# A nanobody against an Acidobacteriota acyl-CoA thioesterase

Target, an acyl-CoA thioesterase from Acidobacteriota (possibly a single domain): MGEPYCWRSRIRFSDTDASGRIHYSAMFRHMEAAEDEFLRTIGFPYAETEPASQLSFPRVHVEAQFVGPLHYDDEVETQVTVERVGESSFTLYFMSVANGAAVARGRITAVCMSIATQRSTPLPDGLAEALRAHRG

Starting nanobody, numbered sequentially along the chain: EVQLVESGGGLVQAGGSLRLSCVASGIDISDNELAWYRQPPGNERDWVATIFLSLRVYADSVKGRFTVSRDNAKNTLYLQMNSLEPEDTATYYCWDENSKIWGQGTLVTVSS

Modelled complex:
Amino acid sequence: MGEPYCWRSRIRFSDTDASGRIHYSAMFRHMEAAEDEFLRTIGFPYAETEPASQLSFPRVHVEAQFVGPLHYDDEVETQVTVERVGESSFTLYFMSVANGAAVARGRITAVCMSIATQRSTPLPDGLAEALRAHRG
Amino acid sequence: EVQLVESGGGLVQAGGSLRLSCVASGIDISDNELAWYRQPPGNERDWVATIFLSLRVYADSVKGRFTVSRDNAKNTLYLQMNSLEPEDTATYYCWDENSKIWGQGTLVTVSS
């Protein structure tokens, strides 16, 4: 059984509304940060993978559900697991815990696209293998 | 029809251990997000733990004492409860996030 990747972050003032609660859109930024760092940890940061291979990875589905409160200065632990690896796409699942309780869950699906053709193309073999190794 | 059936509850002394089971039918638990909740007498249901693929997350009140696991061949979710305290007394429910179905619950009573 593989261990899930864990990303730690903090709710910043710019993440919140006037009440001090997280603005609903800020969760997507925290998920995107976790996504970027997860991919870096497995050896395929977008910043290097995209230019090296003339690829882009548009996110075609992003969802978040808030299941508990988040406030300014809360520490958040977000676990990331690979839910699905397709031929040209993958889906990451996110579960966030703060203050000892579940506070959010989410998903991001990314599609590998050729910049030249503007069409989906298979995931690079190394990336696909790395993602499958972290599926569990 | 999706069904979840909990078992393994009972009376146990503080400091003791129990293992709860949740047998699923109508779904394949290997790919589902599953959770344990508990409802103390006279209170709301509280989240306890979630399992999804490699992900295992726990409420602070149980972290280090409880372990969630599954056996895909038996289509069964488990909750191993160690170092039980009287405040762990509750009806324990399993929950399948994909189908939005609860089990009927199993009562755990922890005596001092």

All structures and outcomes here come from computer prediction, and none is a laboratory measurement.

## Round 1: Leu53→Ile and Leu55→Gln

With Leu53→Ile and Leu55→Gln in CDR2, the nanobody is expected to be a weaker binder than the starting design. Leu53 originally rests against the target's Glu83, while Leu55 lies across its Gln79, Thr81, Tyr93 and Met95. The variant cannot be placed reliably. Polar glutamine may suit that partly hydrophobic patch poorly, but the two effects cannot be separated.

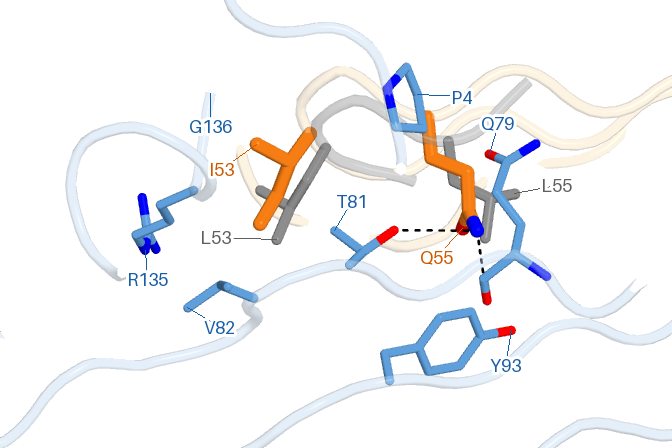
Leu53→Ile and Leu55→Gln near the target's Gln79, Thr81 and Tyr93, with old side chains gray, new ones orange and target residues blue. The close-ups each come from a single predicted structure, whose polar contacts are dashed; only those that persist from model to model count as bonds in the text.

## Round 2: Val57→Trp

Val57→Trp, also in CDR2, is expected to give a weaker binder. Valine sits against Gln79, Met95 and Val97 on the target's strands, and no dependable pose emerges with tryptophan. The large indole ring may not fit where a compact side chain does. The starting design remains the current lead.

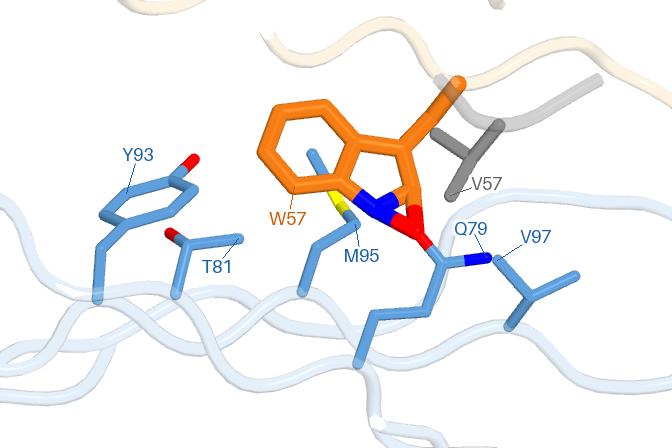
Val57→Trp with the target's Gln79, Met95 and Val97.

## Round 3: Asp31→Glu and Ser54→Arg

Asp31→Glu in CDR1 and Ser54→Arg in CDR2 together are expected to make a stronger binder. Asp31 only grazes the target's Arg135, whereas glutamate, one carbon longer, forms a salt bridge with it. Ser54's hydrogen bond to target Thr81 gives way to an arginine that contacts Pro4, His134 and Gly136 and hydrogen-bonds to the backbone of Ala133 and His134. The binder's Leu53 also gains contact with Arg135.

Longer side chains seem to bring the target's chain ends within reach, though neither replacement can be credited alone. Both enter the current lead.

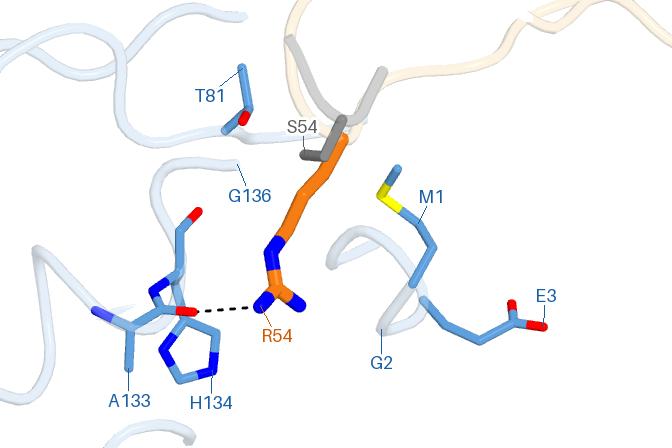
Ser54→Arg with the target's Thr81, Ala133, His134 and Gly136.

## Round 4: Phe52→Leu and Leu53→Gly

A much weaker binder is expected from the CDR2 pair Phe52→Leu and Leu53→Gly. In the current lead, Phe52 lies against the target's Glu83 and Tyr93, and Leu53 against Thr81, Glu83 and Arg135. The variant's position is uncertain. Shrinking both neighbors probably removes packing, and glycine may loosen the loop. Neither is kept.

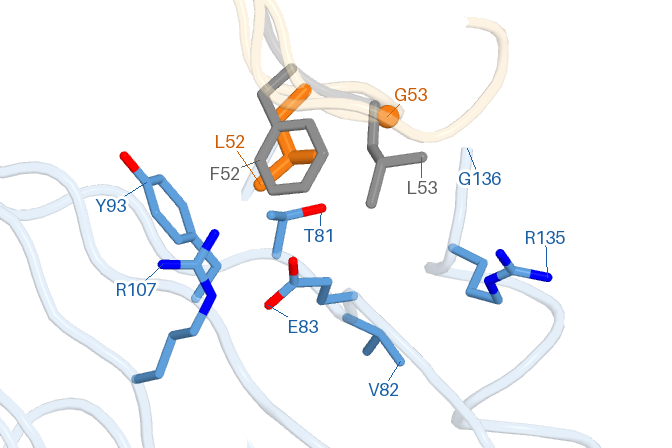
Phe52→Leu and Leu53→Gly beside the target's Thr81, Glu83, Tyr93 and Arg135.

## Round 5: Val57→Trp

Val57→Trp, now alongside Glu31 and Arg54, is expected to produce a much weaker binder. Valine still meets the target's Gln79, Met95 and Val97, and tryptophan again yields no trustworthy complex. The round 3 replacements apparently make no room for it, so valine stays.

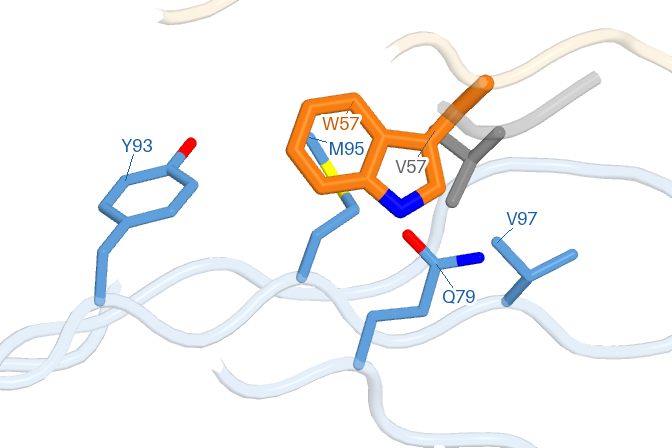
Val57→Trp near the target's Gln79, Tyr93, Met95 and Val97.

## Round 6: Val57→Tyr and Tyr58→Ile

Combining Val57→Tyr with Tyr58→Ile in CDR2 is expected to give a far weaker binder. Tyr58 only brushes the target's Val97 and Gly100, while Val57 sits directly on its strands. No convincing arrangement is found for the variant. Another aromatic ring at 57 is a plausible cause, although Ile58 may contribute. Both are dropped.

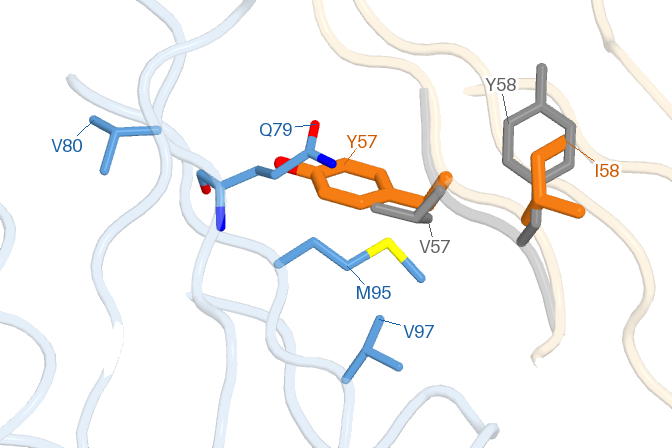
Val57→Tyr and Tyr58→Ile, laid onto the earlier design's pose, by the target's Gln79, Met95 and Val97.

## Round 7: Glu97→Trp

The CDR3 replacement Glu97→Trp is expected to yield a stronger binder. Glutamate forms a salt bridge with the target's Arg105; tryptophan instead packs against Arg105, Gln65 and Val67. A broad ring can lie along an arginine and cover nonpolar surface, which may be worth more than an exposed charge pair.

Elsewhere, the binder's Leu53 leaves Arg135, Val57 leaves Gln79, and Arg56 loses its backbone hydrogen bond to Gln79. Trp97 joins the current lead.

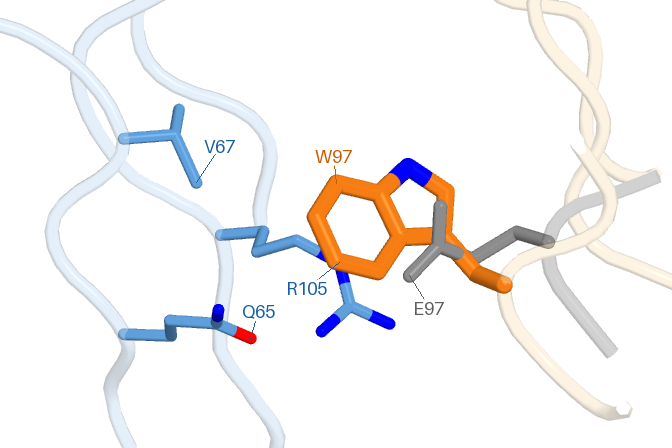
Glu97→Trp with the target's Gln65, Val67 and Arg105.

## Round 8: Phe52→Lys and Val57→Trp

With Phe52→Lys and Val57→Trp, the design is expected to be a much weaker binder. Beforehand, Phe52 contacts the target's Glu83 and Tyr93, and Val57 its Met95; afterward, the pose is unresolved. Trp57 has already fared poorly alone, so this round says little about lysine. The current lead stands.

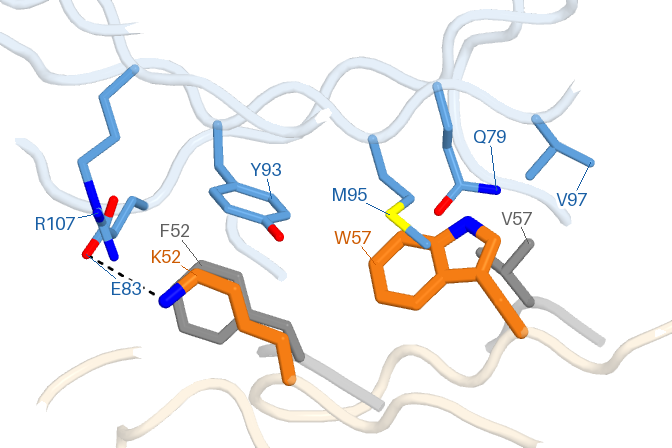
Phe52→Lys and Val57→Trp near the target's Glu83, Tyr93, Met95 and Arg107.

## Round 9: Phe52→Met

Phe52→Met is expected to make the nanobody a stronger binder, and is carried forward. Methionine touches the same target residues as phenylalanine, Glu83 and Tyr93, so its own contacts do not explain the gain. Nearby, the binder's Arg54 adds a backbone-to-backbone hydrogen bond with target Gly136. Perhaps a flexible, uncharged side chain lets CDR2 settle more comfortably.

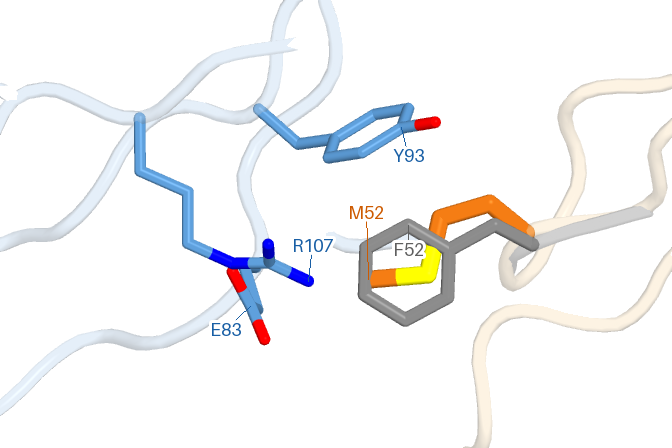
Phe52→Met with the target's Glu83, Tyr93 and Arg107.

## Round 10: Glu33→Asp

Shortening a CDR1 side chain through Glu33→Asp is expected to leave a far weaker binder. Glu33 packs against and hydrogen-bonds to the target's Tyr93, and forms salt bridges with Arg105 and Arg107. The aspartate variant has no reliable placement. Since the charge is unchanged, reach probably matters: one carbon fewer may leave the carboxylate short of these partners. Glutamate is retained.

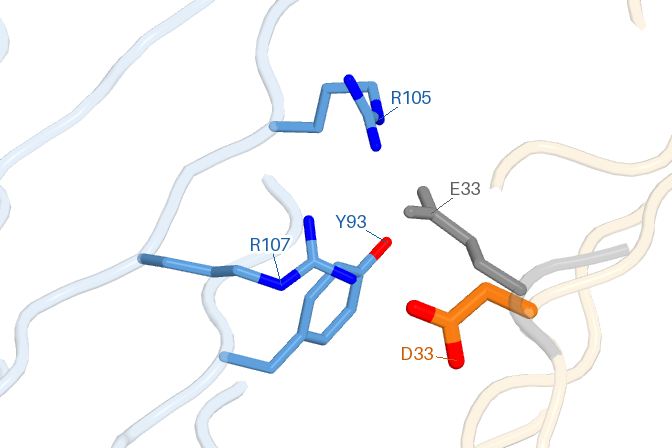
Glu33→Asp, laid onto the earlier design's pose, by the target's Tyr93, Arg105 and Arg107.

## Round 11: Leu53→Met

After Leu53→Met, the design is expected to be about as strong a binder as the current lead. Leucine contacts the target's Glu83 and Gly136, and methionine only Glu83. The binder's Arg54 loses its backbone bond to Gly136, while Thr50 gains contact with target Met95. These shifts may cancel, and with no advantage from the change, Leu53 stays.

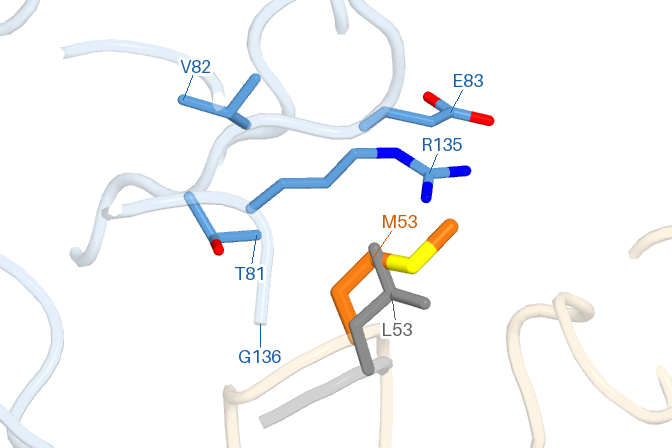
Leu53→Met near the target's Glu83, Arg135 and Gly136.

## Round 12: Val57→Trp

In the design carrying Met52 and Trp97, Val57→Trp is expected to give a much weaker binder. This time there is a pose to inspect. Tryptophan keeps valine's contacts with the target's Gln79 and Met95, adds Tyr93 and hydrogen-bonds to Gln79. The binder's Thr50 and Leu55 also gain contacts, with Met95 and Gly136 respectively.

However, Glu31 loses its salt bridge to Arg135, framework Trp47 leaves Met95, and Arg54 loses its backbone bond to Gly136. The ring seems to fit only by disturbing the wider interface, and is not kept.

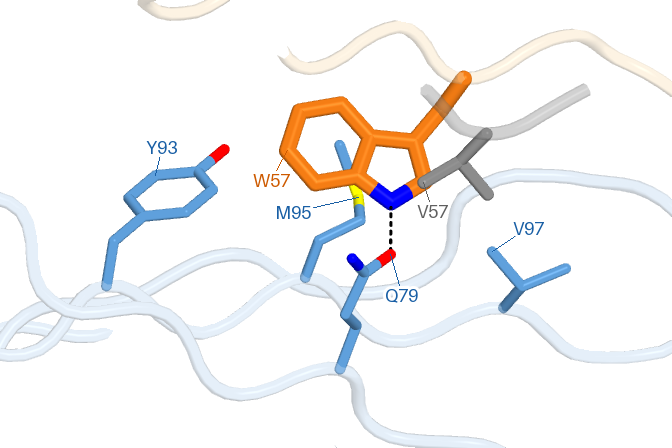
Val57→Trp against the target's Gln79, Tyr93 and Met95.

## Round 13: Leu55→Arg

A far weaker binder is expected with Leu55→Arg. Leucine nestles among the target's Pro4, Gln79 and Tyr93, whereas the arginine variant cannot be positioned with confidence. None of those partners offers a compensating negative charge. Together with the glutamine in round 1, this suggests a preference for a nonpolar side chain, and Leu55 remains.

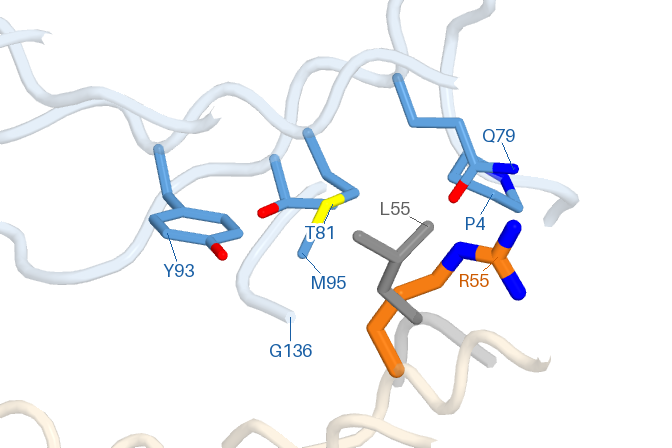
Leu55→Arg among the target's Pro4, Gln79 and Tyr93.

## Round 14: Trp97→Val

Trp97→Val is expected to result in a much weaker binder. Tryptophan spans the target's Gln65, Val67 and Arg105, but valine reaches only Arg105. Hydrophobicity alone thus seems insufficient: valine has neither the ring's breadth nor the original glutamate's salt bridge. The current lead keeps Trp97.

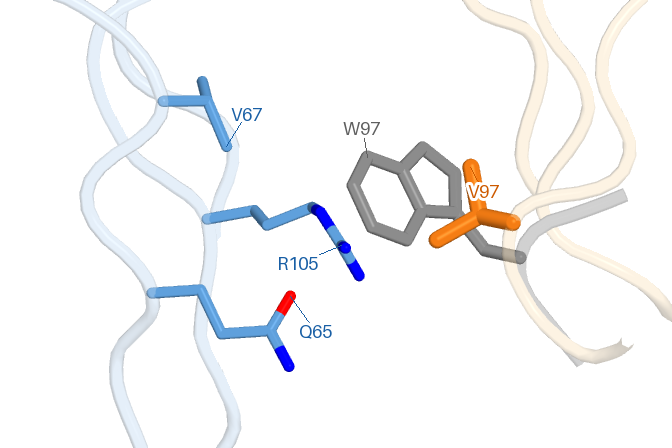
Trp97→Val beside the target's Gln65, Val67 and Arg105.

## Round 15: Met52→Lys and Leu53→Met

The pair Met52→Lys and Leu53→Met is expected to make a far weaker binder. Lysine keeps the contacts with the target's Glu83 and Tyr93 and forms a salt bridge with Glu83, but brings a positive charge close to Arg107. The binder's Glu33 loses its salt bridge to that arginine, and Arg54 its backbone bond to Gly136. Residue 53 moves from Glu83 and Gly136 to Thr81 and Arg135.

Because Met53 alone makes little difference in round 11, lysine is the likelier cause, probably through charge repulsion. Neither replacement is adopted.

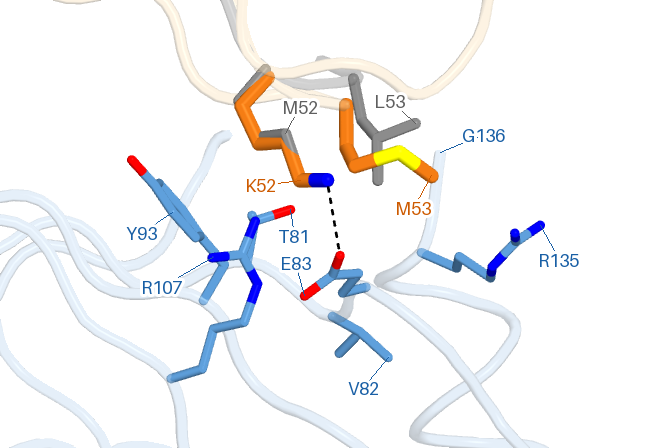
Met52→Lys and Leu53→Met near the target's Glu83, Tyr93, Arg107 and Arg135.

## Round 16: Val57→Asn

With Val57→Asn, the nanobody is expected to be a weaker binder. Valine packs against the target's Gln79 and Met95; asparagine hydrogen-bonds to Gln79 and touches Met95 and Val97. The binder's Thr50 and Leu55 gain contact with Met95, while Leu55 leaves Pro4. Asparagine is close to valine in size, so the cost may come from setting a polar amide against nonpolar neighbors. Valine stays.

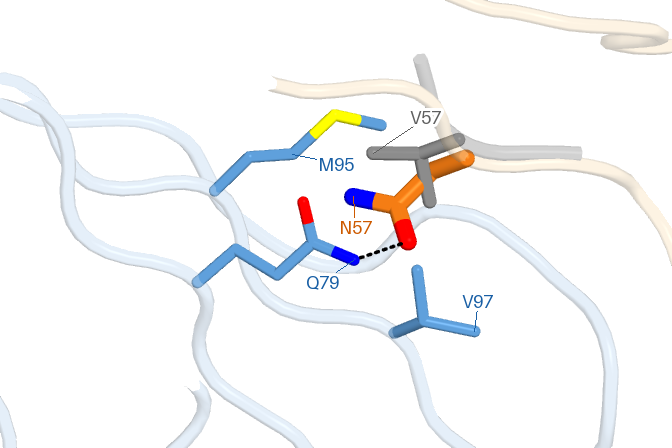
Val57→Asn with the target's Gln79, Met95 and Val97.

## The final design

The best design comes from round 9 and carries Asp31→Glu, Phe52→Met, Ser54→Arg and Glu97→Trp. It is expected to be a much stronger binder than the start, with moderate confidence in its modelled interface.

Final sequence: EVQLVESGGGLVQAGGSLRLSCVASGIDISENELAWYRQPPGNERDWVATIMLRLRVYADSVKGRFTVSRDNAKNTLYLQMNSLEPEDTATYYCWDWNSKIWGQGTLVTVSS

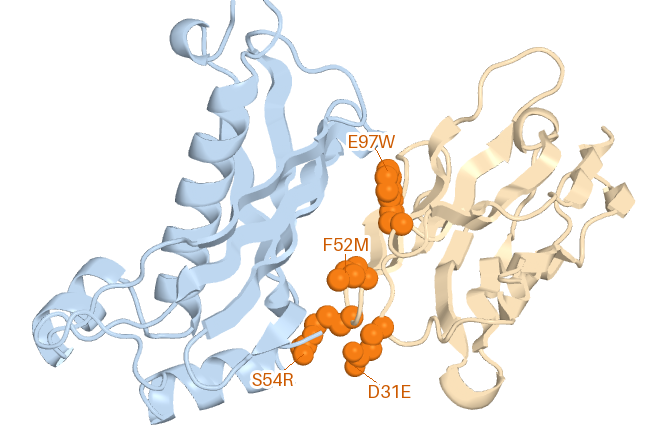
The final complex, with the target pale blue, the binder pale orange and side chains that differ from the start as orange spheres.

## What this target wants from a binder

Around the target's Tyr93, Arg105 and Arg107, the predictions favor glutamate at binder position 33 and a broad aromatic ring at 97 that also covers Gln65 and Val67. Along the strands, they favor nonpolar CDR2 side chains: methionine at 52, leucine or methionine at 53, leucine at 55 and compact valine at 57.

Glu31 and Arg54, favored as a pair, engage the target's chain ends through a salt bridge to Arg135 and hydrogen bonds to the backbone. Framework Trp47 covers the target's Met95, Ala101 and Ala102, and Asp60 bonds to its Gly100, although neither position is varied here.

The predictions argue against shortening 33, shrinking 97 to valine, placing a positive charge at 52 or 55, and putting a bulky or polar residue at 57. A new hydrogen bond or salt bridge is best judged together with what the rest of the interface gives up for it.